# Two Helices Against a DivIVA Surface: A Residue-by-Residue Account

The target is a DivIVA domain-containing protein from Catellatospora.

Target sequence: MSPDFTVVLRGFDREEVDSLLAEFAEGRLSAEELTRVDLTVVLRGYDRVQVLEHLALLAATATAEPLAASRQQSFATVPFFAKGYDRAQVDALVARVAPVLAGGGGITADELERAAVDLARGGYDREQVDGWRAAVVRELRGRG

Starting binder: SEEEEEESSEDAKLAILRKLAARLLPIIAALARVYRKLDEIDEDGDEDDEEEREELEEREEELRKEFRRILREIVKLPQ

Modelled complex:
């Protein structure tokens, strides 16, 4: 979980950075609170550029996930007496894809193509989900 | 359909997110240059550049304020 920051002569306090990242990873700190943290510069602290780069990545990733999840929206469901793809599993898969489309890290095209989704009564229309998956796989592979 | 324009609105926010994140790159590069110059002054152990140090520290503060400002714009997008 912790990145390997370089220790330099003047850098951000290592305990402050470690605590900040741990609280964020554990969900006790919002992305907005992350933007307001004022880190102390000390002798033998973490490289300030590396820390700022990581904070930018965290903020962008945390912001992208809800926006991309709301984009997926329109899979039709099948009637309760028919089986489609499990809605929760599809929703989770869409959420995993969202940060990658926004430029962050996450699921690869190969992982998405191979992802297993169970069938469930009243689930999402299989053809629509398969179409979405294929389109996203093509997009991720085209980013080369 | 007009009812599905909400999807287009969220795509627009993702595009804005990408542009804001890209604006952070030159700020980070400028900060790296400022820090490198400050480190060089410290390594020389020469105090003849006190005015330059003050200018670099002022530059750093401006860059960090802009960095935080852009970061706040990013995190407000879903709202």
């Amino acid at each position: 979980m912790s990145p390997d920051f370089t220790v330099v002569l003047r850098g951000f306090d290592r305990e402050e950075v470690d605590s900040l990242l741990a609280e964020f990873a554990e969900g006790r700190l919002s992305a907005e609170e992350l933007t307001r943290v004022d880190l102390t510069v000390v002798l033998r602290g973490y490289d300030r550029v590396q820390v700022l780069e990581h904070l930018a990545l965290l903020a962008a990733t945390a912001t992208a996930e809800p926006l991309a999840a709301s984009r997926q929206q329109s899979f039709a469901t099948v009637p309760f007496f028919a089986k489609g793809y499990d809605r929760a599993q599809v929703d989770a898969l869409v959420a995993r894809v969202a940060p990658v489309l926004a430029g962050g890290g996450g699921i690869t095209a190969d992982e998405l193509e191979r992802a297993a989704v169970d069938l469930a009564r009243g689930g999402y229309d299989r053809e629509q989900v398969d179409g979405w998956r294929a389109a996203v796989v093509r997009e991720l592979r085209g980013r080369g | 359909s007009e009812e599905e324009e909400e999807e287009s609105s969220e795509d627009a926010k993702l595009a804005i997110l990408r542009k804001l994140a890209a604006r952070l790159l030159p700020i980070i590069a400028a900060l790296a240059r400022v820090y490198r110059k400050l480190d060089e002054i410290d390594e020389d152990g020469d105090e003849d550049d006190e005015e330059e140090r003050e200018e670099l520290e002022e530059r750093e503060e401006e860059l960090r304020k802009e960095f935080r400002r852009i970061l706040r714009e990013i995190v407000k997008l879903p709202q």

Every structure and binding outcome below was computed; nothing was measured at the bench.

## Helix 1 and its charged edge

Trial 1 evaluated Asp11 to Asn together with Leu31 to Tyr, and the resulting binder was predicted to be looser on the target than the parent, here the starting design. In the parent, the binder's Asp11 formed a salt bridge with target Arg71, while Leu31 only grazed target Leu52. The model gave no reliable placement for the variant. Asn carries no charge, so it could not have kept the salt bridge, which may be part of the cost. The parent stood.

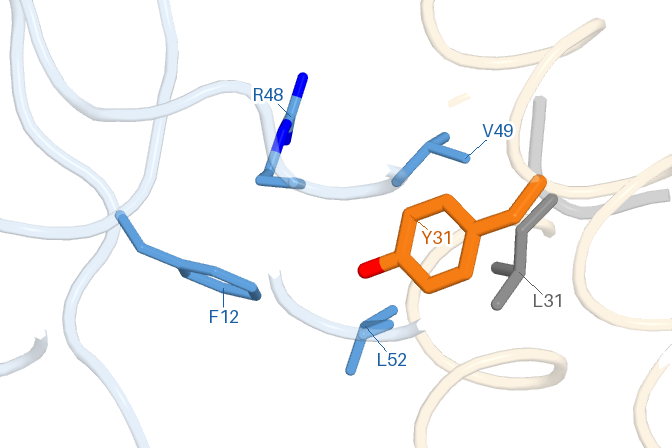
Leu31 to Tyr near target Phe12, Arg48, Val49 and Leu52, with the old side chain gray, the new one orange and the target's residues blue. The close-ups each come from a single predicted structure, whose polar contacts are dashed; the discussion ignores those that don't recur across predictions.

Trial 2 combined Asp11 to Tyr, Leu14 to Ile and Pro78 to Thr, and the variant's computed affinity came out behind the parent's. Asp11 had its salt bridge with target Arg71, Leu14 lay against Ala64, Leu67 and Arg71, and Pro78, in the loop after helix 2, covered Thr63 and Leu67. The new contacts could not be read with confidence. Tyr, like Asn, lacks the negative charge that paired with Arg71, but three replacements came together and none can be blamed alone. The parent was kept.

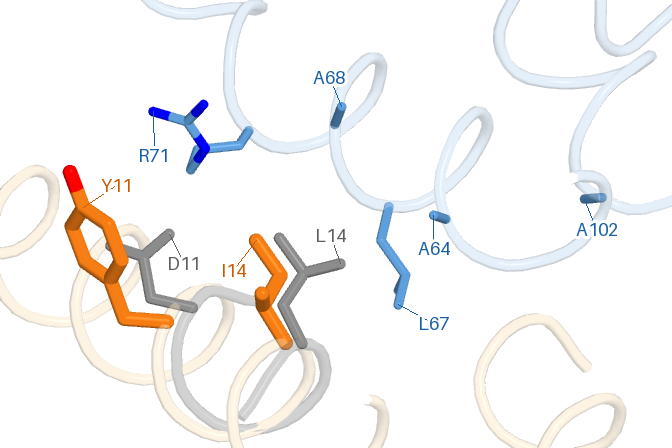
Leu14 to Ile and Asp11 to Tyr near target Ala64, Leu67, Ala68, Arg71 and Ala102.

Trial 3 brought in Arg18 to Phe, Leu24 to Ile and Gln79 to Tyr, and this variant was predicted to associate less readily than the parent. Arg18 had hydrogen-bonded through its side chain to the backbone of target Leu101, with target Arg143 uncomfortably near. Leu24 skimmed Ala56, and Gln79, at the chain's end, held nothing steadily. No trustworthy pose emerged for the variant. Phe cannot make Arg18's hydrogen bond, a plausible loss, though the trial does not separate the three. The parent was unchanged.

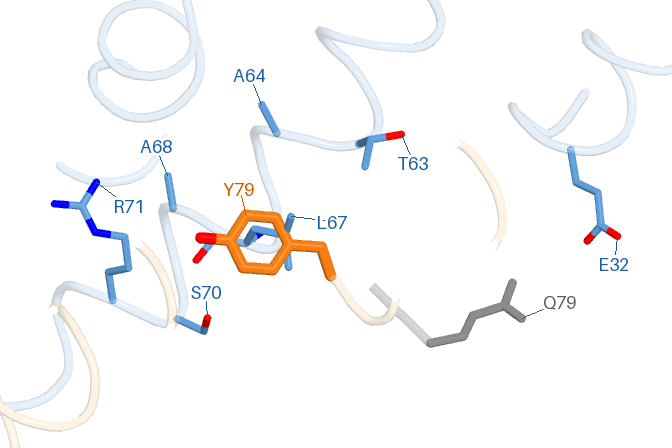
Gln79 to Tyr, laid onto the earlier design's pose, near target Glu32, Thr63, Ala64, Leu67, Ala68, Ser70 and Arg71.

Trial 4 joined Arg18 to Phe with Tyr35 to Met and Arg53 to Glu; relative to the parent, the set made a poorer binder by prediction. Tyr35 had rested on target Arg48 and Val49, and Arg53 sat near target Arg10, a like-charged neighbor. Glu53 should in principle have eased that repulsion, yet the combination still lost. Met lacks Tyr's ring and hydroxyl, which may have mattered, but the variant's contacts were too uncertain to tell. The parent remained in place.

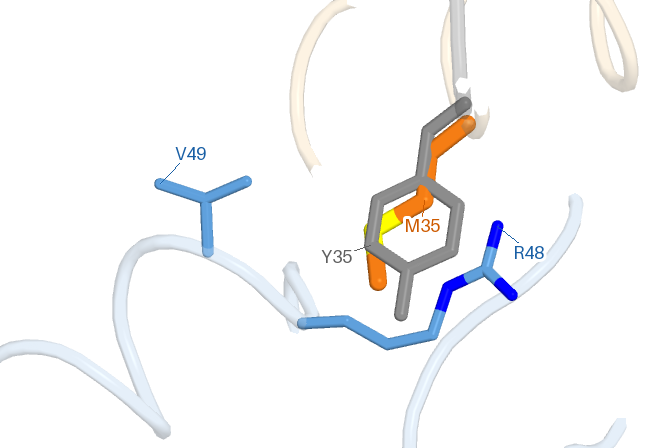
Tyr35 to Met near target Arg48 and Val49.

## Helix 1 on the alanine-rich surface

Trial 5 paired Leu14 to Ile with Ala21 to Gln, and the pair was expected to raise affinity for the target. Ile14 kept its packing on target Leu67 but no longer clearly reached Ala64 or Arg71. Gln21 lay against Ala60, where Ala21 had made no steady contact. On helix 2, Ile74 and Val75 both gained Ala59, and Leu77 gained Thr63. The longer Gln side chain probably helped fill space over a small alanine, but the credit belongs to the pair. Both replacements were carried forward into a new parent.

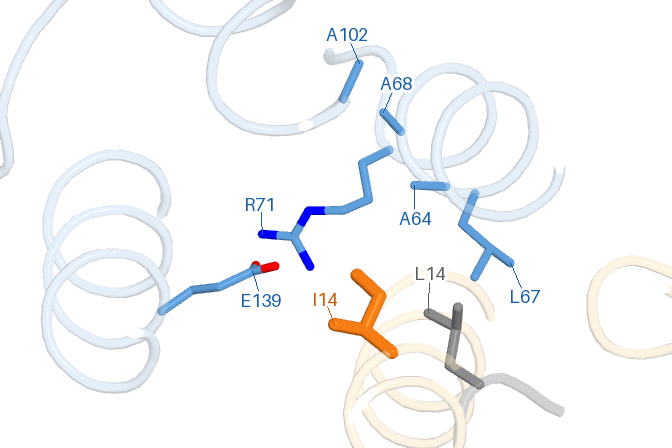
Leu14 to Ile near target Ala64, Leu67, Ala68, Arg71, Ala102 and Glu139.

Trial 6 made Leu17 to Thr and Arg64 to Val, and the binder carrying them was predicted to underperform the parent by a wide margin. Leu17 had been nestled against target Ala60, Thr63 and Ala64, and Arg64, on helix 2, lay along Phe12. The variant could not be placed confidently. Thr is smaller and more polar than Leu, a likely handicap against this largely nonpolar patch, although the change at 64 may have contributed. The parent was retained.

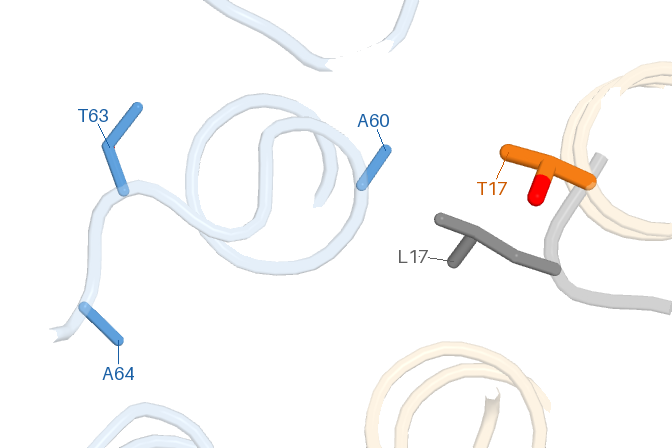
Leu17 to Thr near target Ala60, Thr63 and Ala64.

Trial 7 tested Arg18 to Phe alone, and the resulting binder was predicted to be looser than the parent. In this parent Arg18 no longer had a steady target contact, and Phe18 did little more than brush Pro99. Gln79 gained a hydrogen bond to target Glu32, evidently without compensating. These contacts do not really explain the loss; removal of a positive charge is one possible reason. The parent kept its Arg.

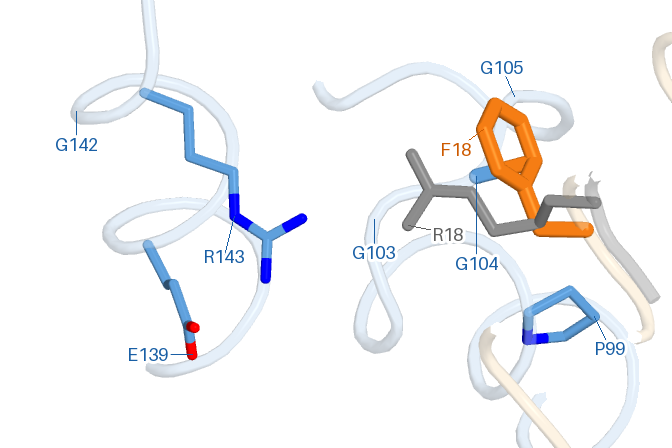
Arg18 to Phe near target Pro99, Gly103, Gly104, Gly105, Glu139, Gly142 and Arg143.

Trial 8 set Lys13 to Tyr beside Arg18 to Leu, and the variant's modelled affinity fell far behind the parent's. Lys13 had packed along target Leu67, while Arg18 was without a steady partner. No dependable pose was available afterward. Both replacements removed a positive charge, which may have hurt, but the two effects cannot be separated. The parent carried on.

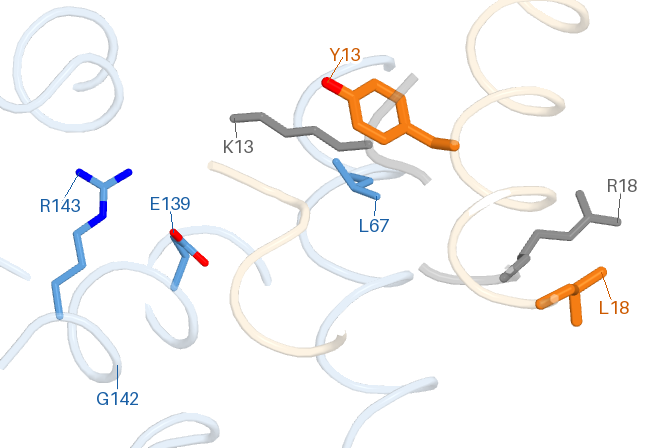
Lys13 to Tyr and Arg18 to Leu near target Leu67, Glu139, Gly142 and Arg143.

Trial 9 introduced Arg18 to Glu, Leu31 to Phe and Tyr35 to Phe, and this variant was predicted to associate far less readily than the parent. Yet Phe31 packed more firmly on target Leu52, and Phe35 kept Arg48 and Val49 while adding Leu52. Binder Asp39 and Arg68 also gained polar contacts, with Arg48 and with Val37 and Asp38 respectively. Glu18 touched nothing steadily. The contacts therefore leave the large loss unexplained, and the parent was unaltered.

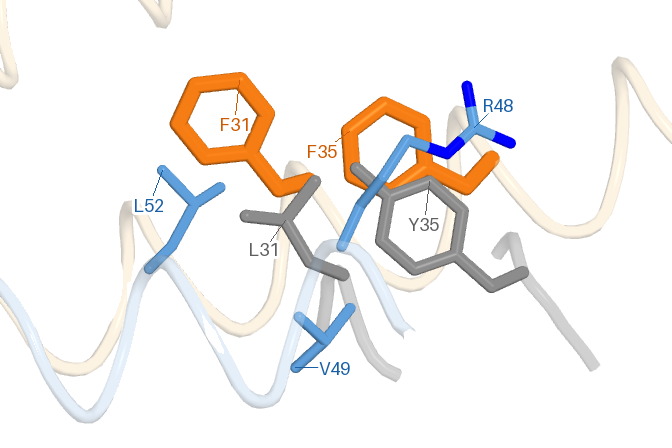
Tyr35 to Phe and Leu31 to Phe near target Arg48, Val49 and Leu52.

## From the start of helix 1 to helix 2

Trial 10 changed Glu10 to Val, and relative to the parent this single replacement made a better binder by prediction. Glu10 had lain against target Arg71; Val10 packed on Leu67 instead. Arg18 now formed a salt bridge with target Glu139, though close to Arg143, while Leu17 lost Ala64. A nonpolar side chain probably suits Leu67 better than a charged one. Val10 was carried forward.

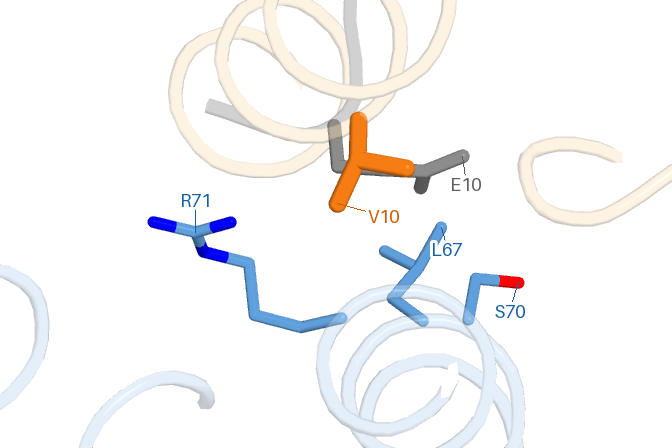
Glu10 to Val near target Leu67, Ser70 and Arg71.

Trial 11 replaced Leu71 to Met on helix 2, a change expected to leave affinity for the target about the same. Met71 kept Leu71's packing on Thr35, Ala56 and Ala59 and added Leu55. Leu17 regained Ala64, but Arg18 lost its contacts with Glu139. Two flexible, nonpolar side chains of similar size would reasonably be interchangeable here. With no clear gain, the parent kept Leu71.

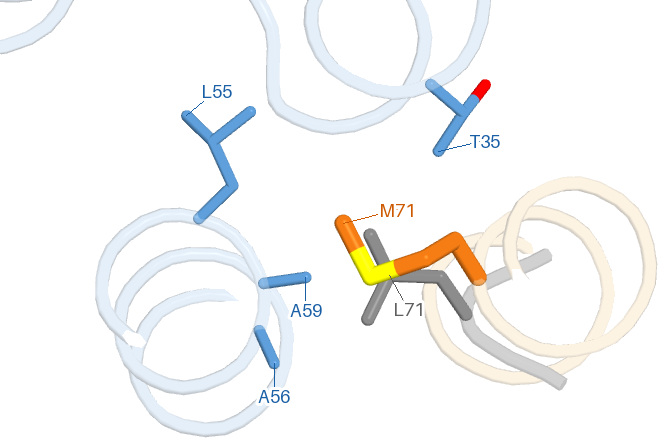
Leu71 to Met near target Thr35, Leu55, Ala56 and Ala59.

Trial 12 coupled Ile28 to Val with Glu60 to Trp, and the binder with both was predicted to underperform the parent. Val28 still packed on target Glu53. Trp60 spread over Arg48, Val49 and Leu52, where Glu60 had only grazed Arg48. Arg18 again lost Glu139, but the same loss accompanied the even result with Met71, so it is not a sufficient explanation. More contact simply did not bring a better prediction, and the parent stayed.

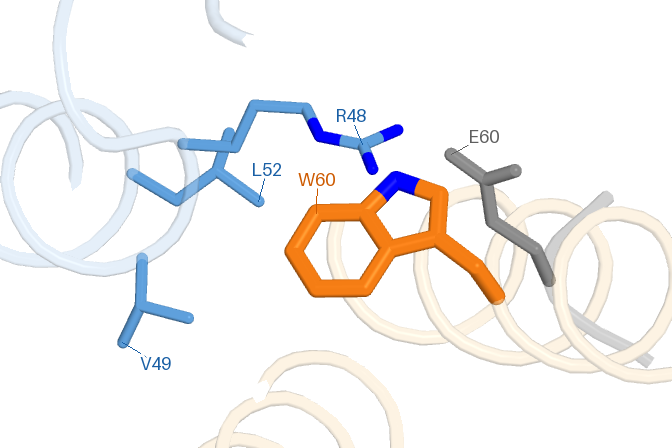
Glu60 to Trp near target Arg48, Val49 and Leu52.

## The buried center and helix 2

Trial 13 examined Leu17 to Glu by itself, and the resulting binder was predicted to be far looser than the parent. Leu17 had packed on target Ala60 and Thr63; Glu17 had no reliably modelled position. A negative charge is likely to be costly where a nonpolar side chain was packed, and the earlier loss with polar Thr17 is consistent with that. The parent held.

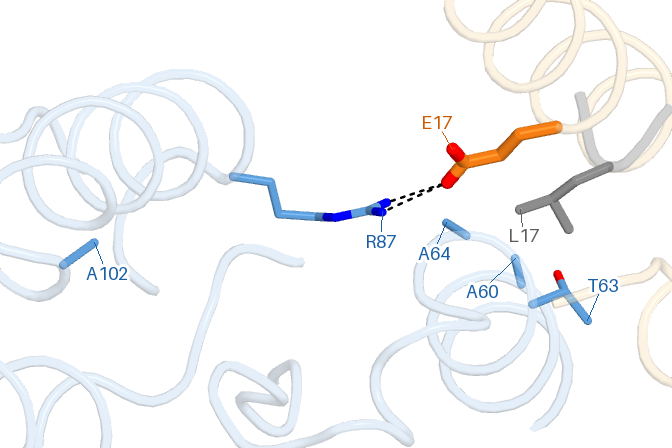
Leu17 to Glu near target Ala60, Thr63, Ala64, Arg87 and Ala102.

Trial 14 switched Ile74 to Arg, and the variant's computed affinity came out far behind the parent's. Ile74's side chain had packed on target Ala59 and Thr63, while its backbone hydrogen-bonded to Thr63. The variant's pose was not dependable. A long, charged side chain probably fits poorly in a spot that Ile had filled. The parent kept Ile74.

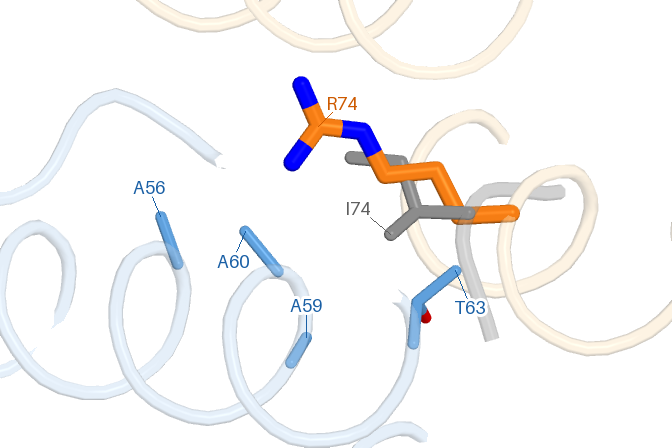
Ile74 to Arg, laid onto the earlier design's pose, near target Ala56, Ala59, Ala60 and Thr63.

Trial 15 grouped Glu60 to Asp, Arg64 to Met and Lys65 to Arg, and this variant was predicted to associate more readily than the parent. Met64 packed on target Leu52, whereas Arg64 had lain on Phe12. Asp60 still only grazed Arg48, and residue 65 had no steady contact either way. Arg68 gained a salt bridge with target Asp38, while Gln21 lost Ala102. Nonpolar Met beside Leu52 is a plausible source of the gain, but the trial does not isolate it. All three replacements entered the new parent.

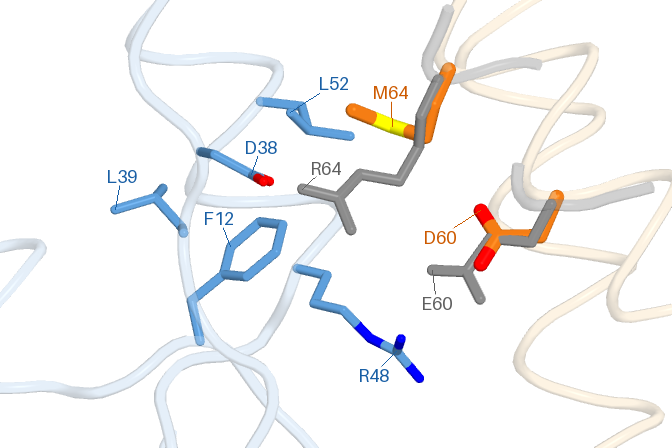
Arg64 to Met and Glu60 to Asp near target Phe12, Asp38, Leu39, Arg48 and Leu52.

Trial 16 combined Glu7 to Thr, Met64 to Ile and Val75 to Phe; relative to the parent, they made a far poorer binder by prediction. Thr7 merely brushed target Ser74, and Ile64 kept Leu52. Phe75 retained Ala31, Thr35 and Ala59 but lost Glu32, while neighboring Leu71 lost Ala56 and Ala59. The bulk of Phe may have disturbed that packing, though the trial cannot assign blame. The parent was preserved.

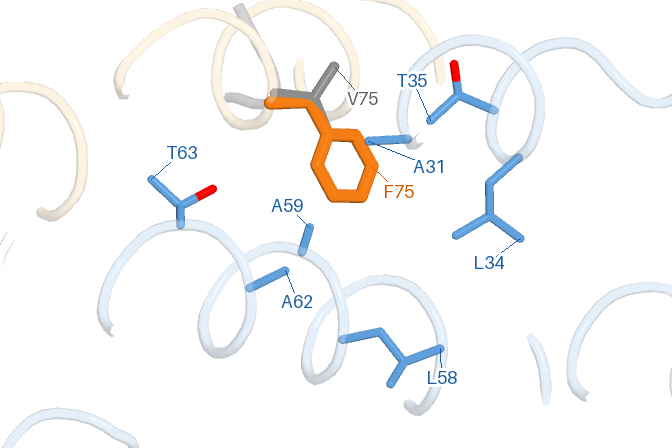
Val75 to Phe near target Ala31, Leu34, Thr35, Leu58, Ala59, Ala62 and Thr63.

Trial 17 substituted Leu31 to Ile, which was expected to lower affinity for the target. Ile31 packed on Leu52 but lost the parent's light touch on Val49. Tyr35 gained a hydrogen bond to target Arg48, while Phe67 lost Ala56. The two side chains are equally nonpolar, so a difference in shape may be responsible. Leu31 stayed.

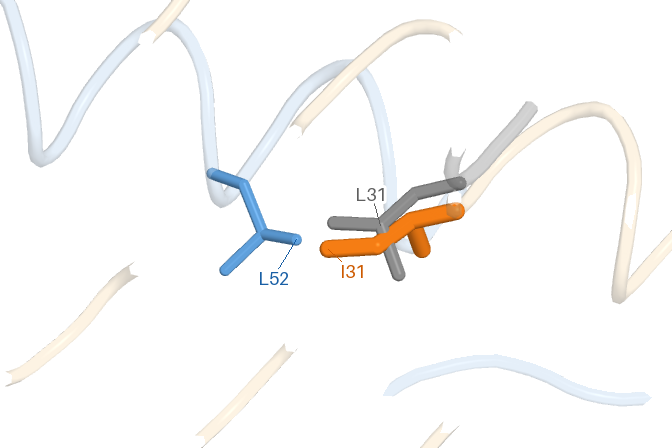
Leu31 to Ile near target Leu52.

The overall best was therefore the parent from trial 15, carrying Val10, Ile14, Gln21, Asp60, Met64 and Arg65. It was predicted to be far better than the starting design, with a confidently modelled interface.

Final binder: SEEEEEESSVDAKIAILRKLQARLLPIIAALARVYRKLDEIDEDGDEDDEEEREELEERDEELMREFRRILREIVKLPQ

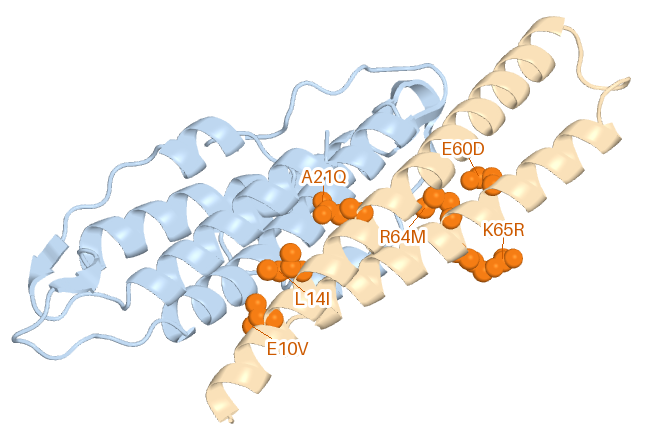
The whole final complex, with the target pale blue, the binder pale orange and the side chains that differ from the start shown as orange spheres.

## What this target wants from a binder

The predictions favor a nonpolar core on both helices. Leu17 and Ile74 face target Ala59, Ala60, Thr63 and Ala64, and charge there should be avoided: Glu17 and Arg74 each did great predicted harm alone. Position 71 accepts Leu or Met against Thr35, Ala56 and Ala59. Val75 shares that area, and Phe there is doubtful, having failed only in company.

At the start of helix 1, Val10 is favored over Glu beside Leu67. Asp11 offers a charge partner for Arg71; both trials that removed it lost, though never in isolation. Arg18 is worth keeping, since Phe alone was predicted to weaken binding, even if the contacts do not fully say why. Ile14 with Gln21, and Met64 with Asp60 and Arg65, are supported as sets, not singly.

Toward Arg48, Val49 and Leu52, the predictions favor Leu31 over Ile, and keeping Tyr35 is the cautious choice, as its replacements lost only in combinations. Here, added aromatic bulk is no safe route to improvement: Phe31 and Trp60 both gained contacts within variants that were predicted to bind worse.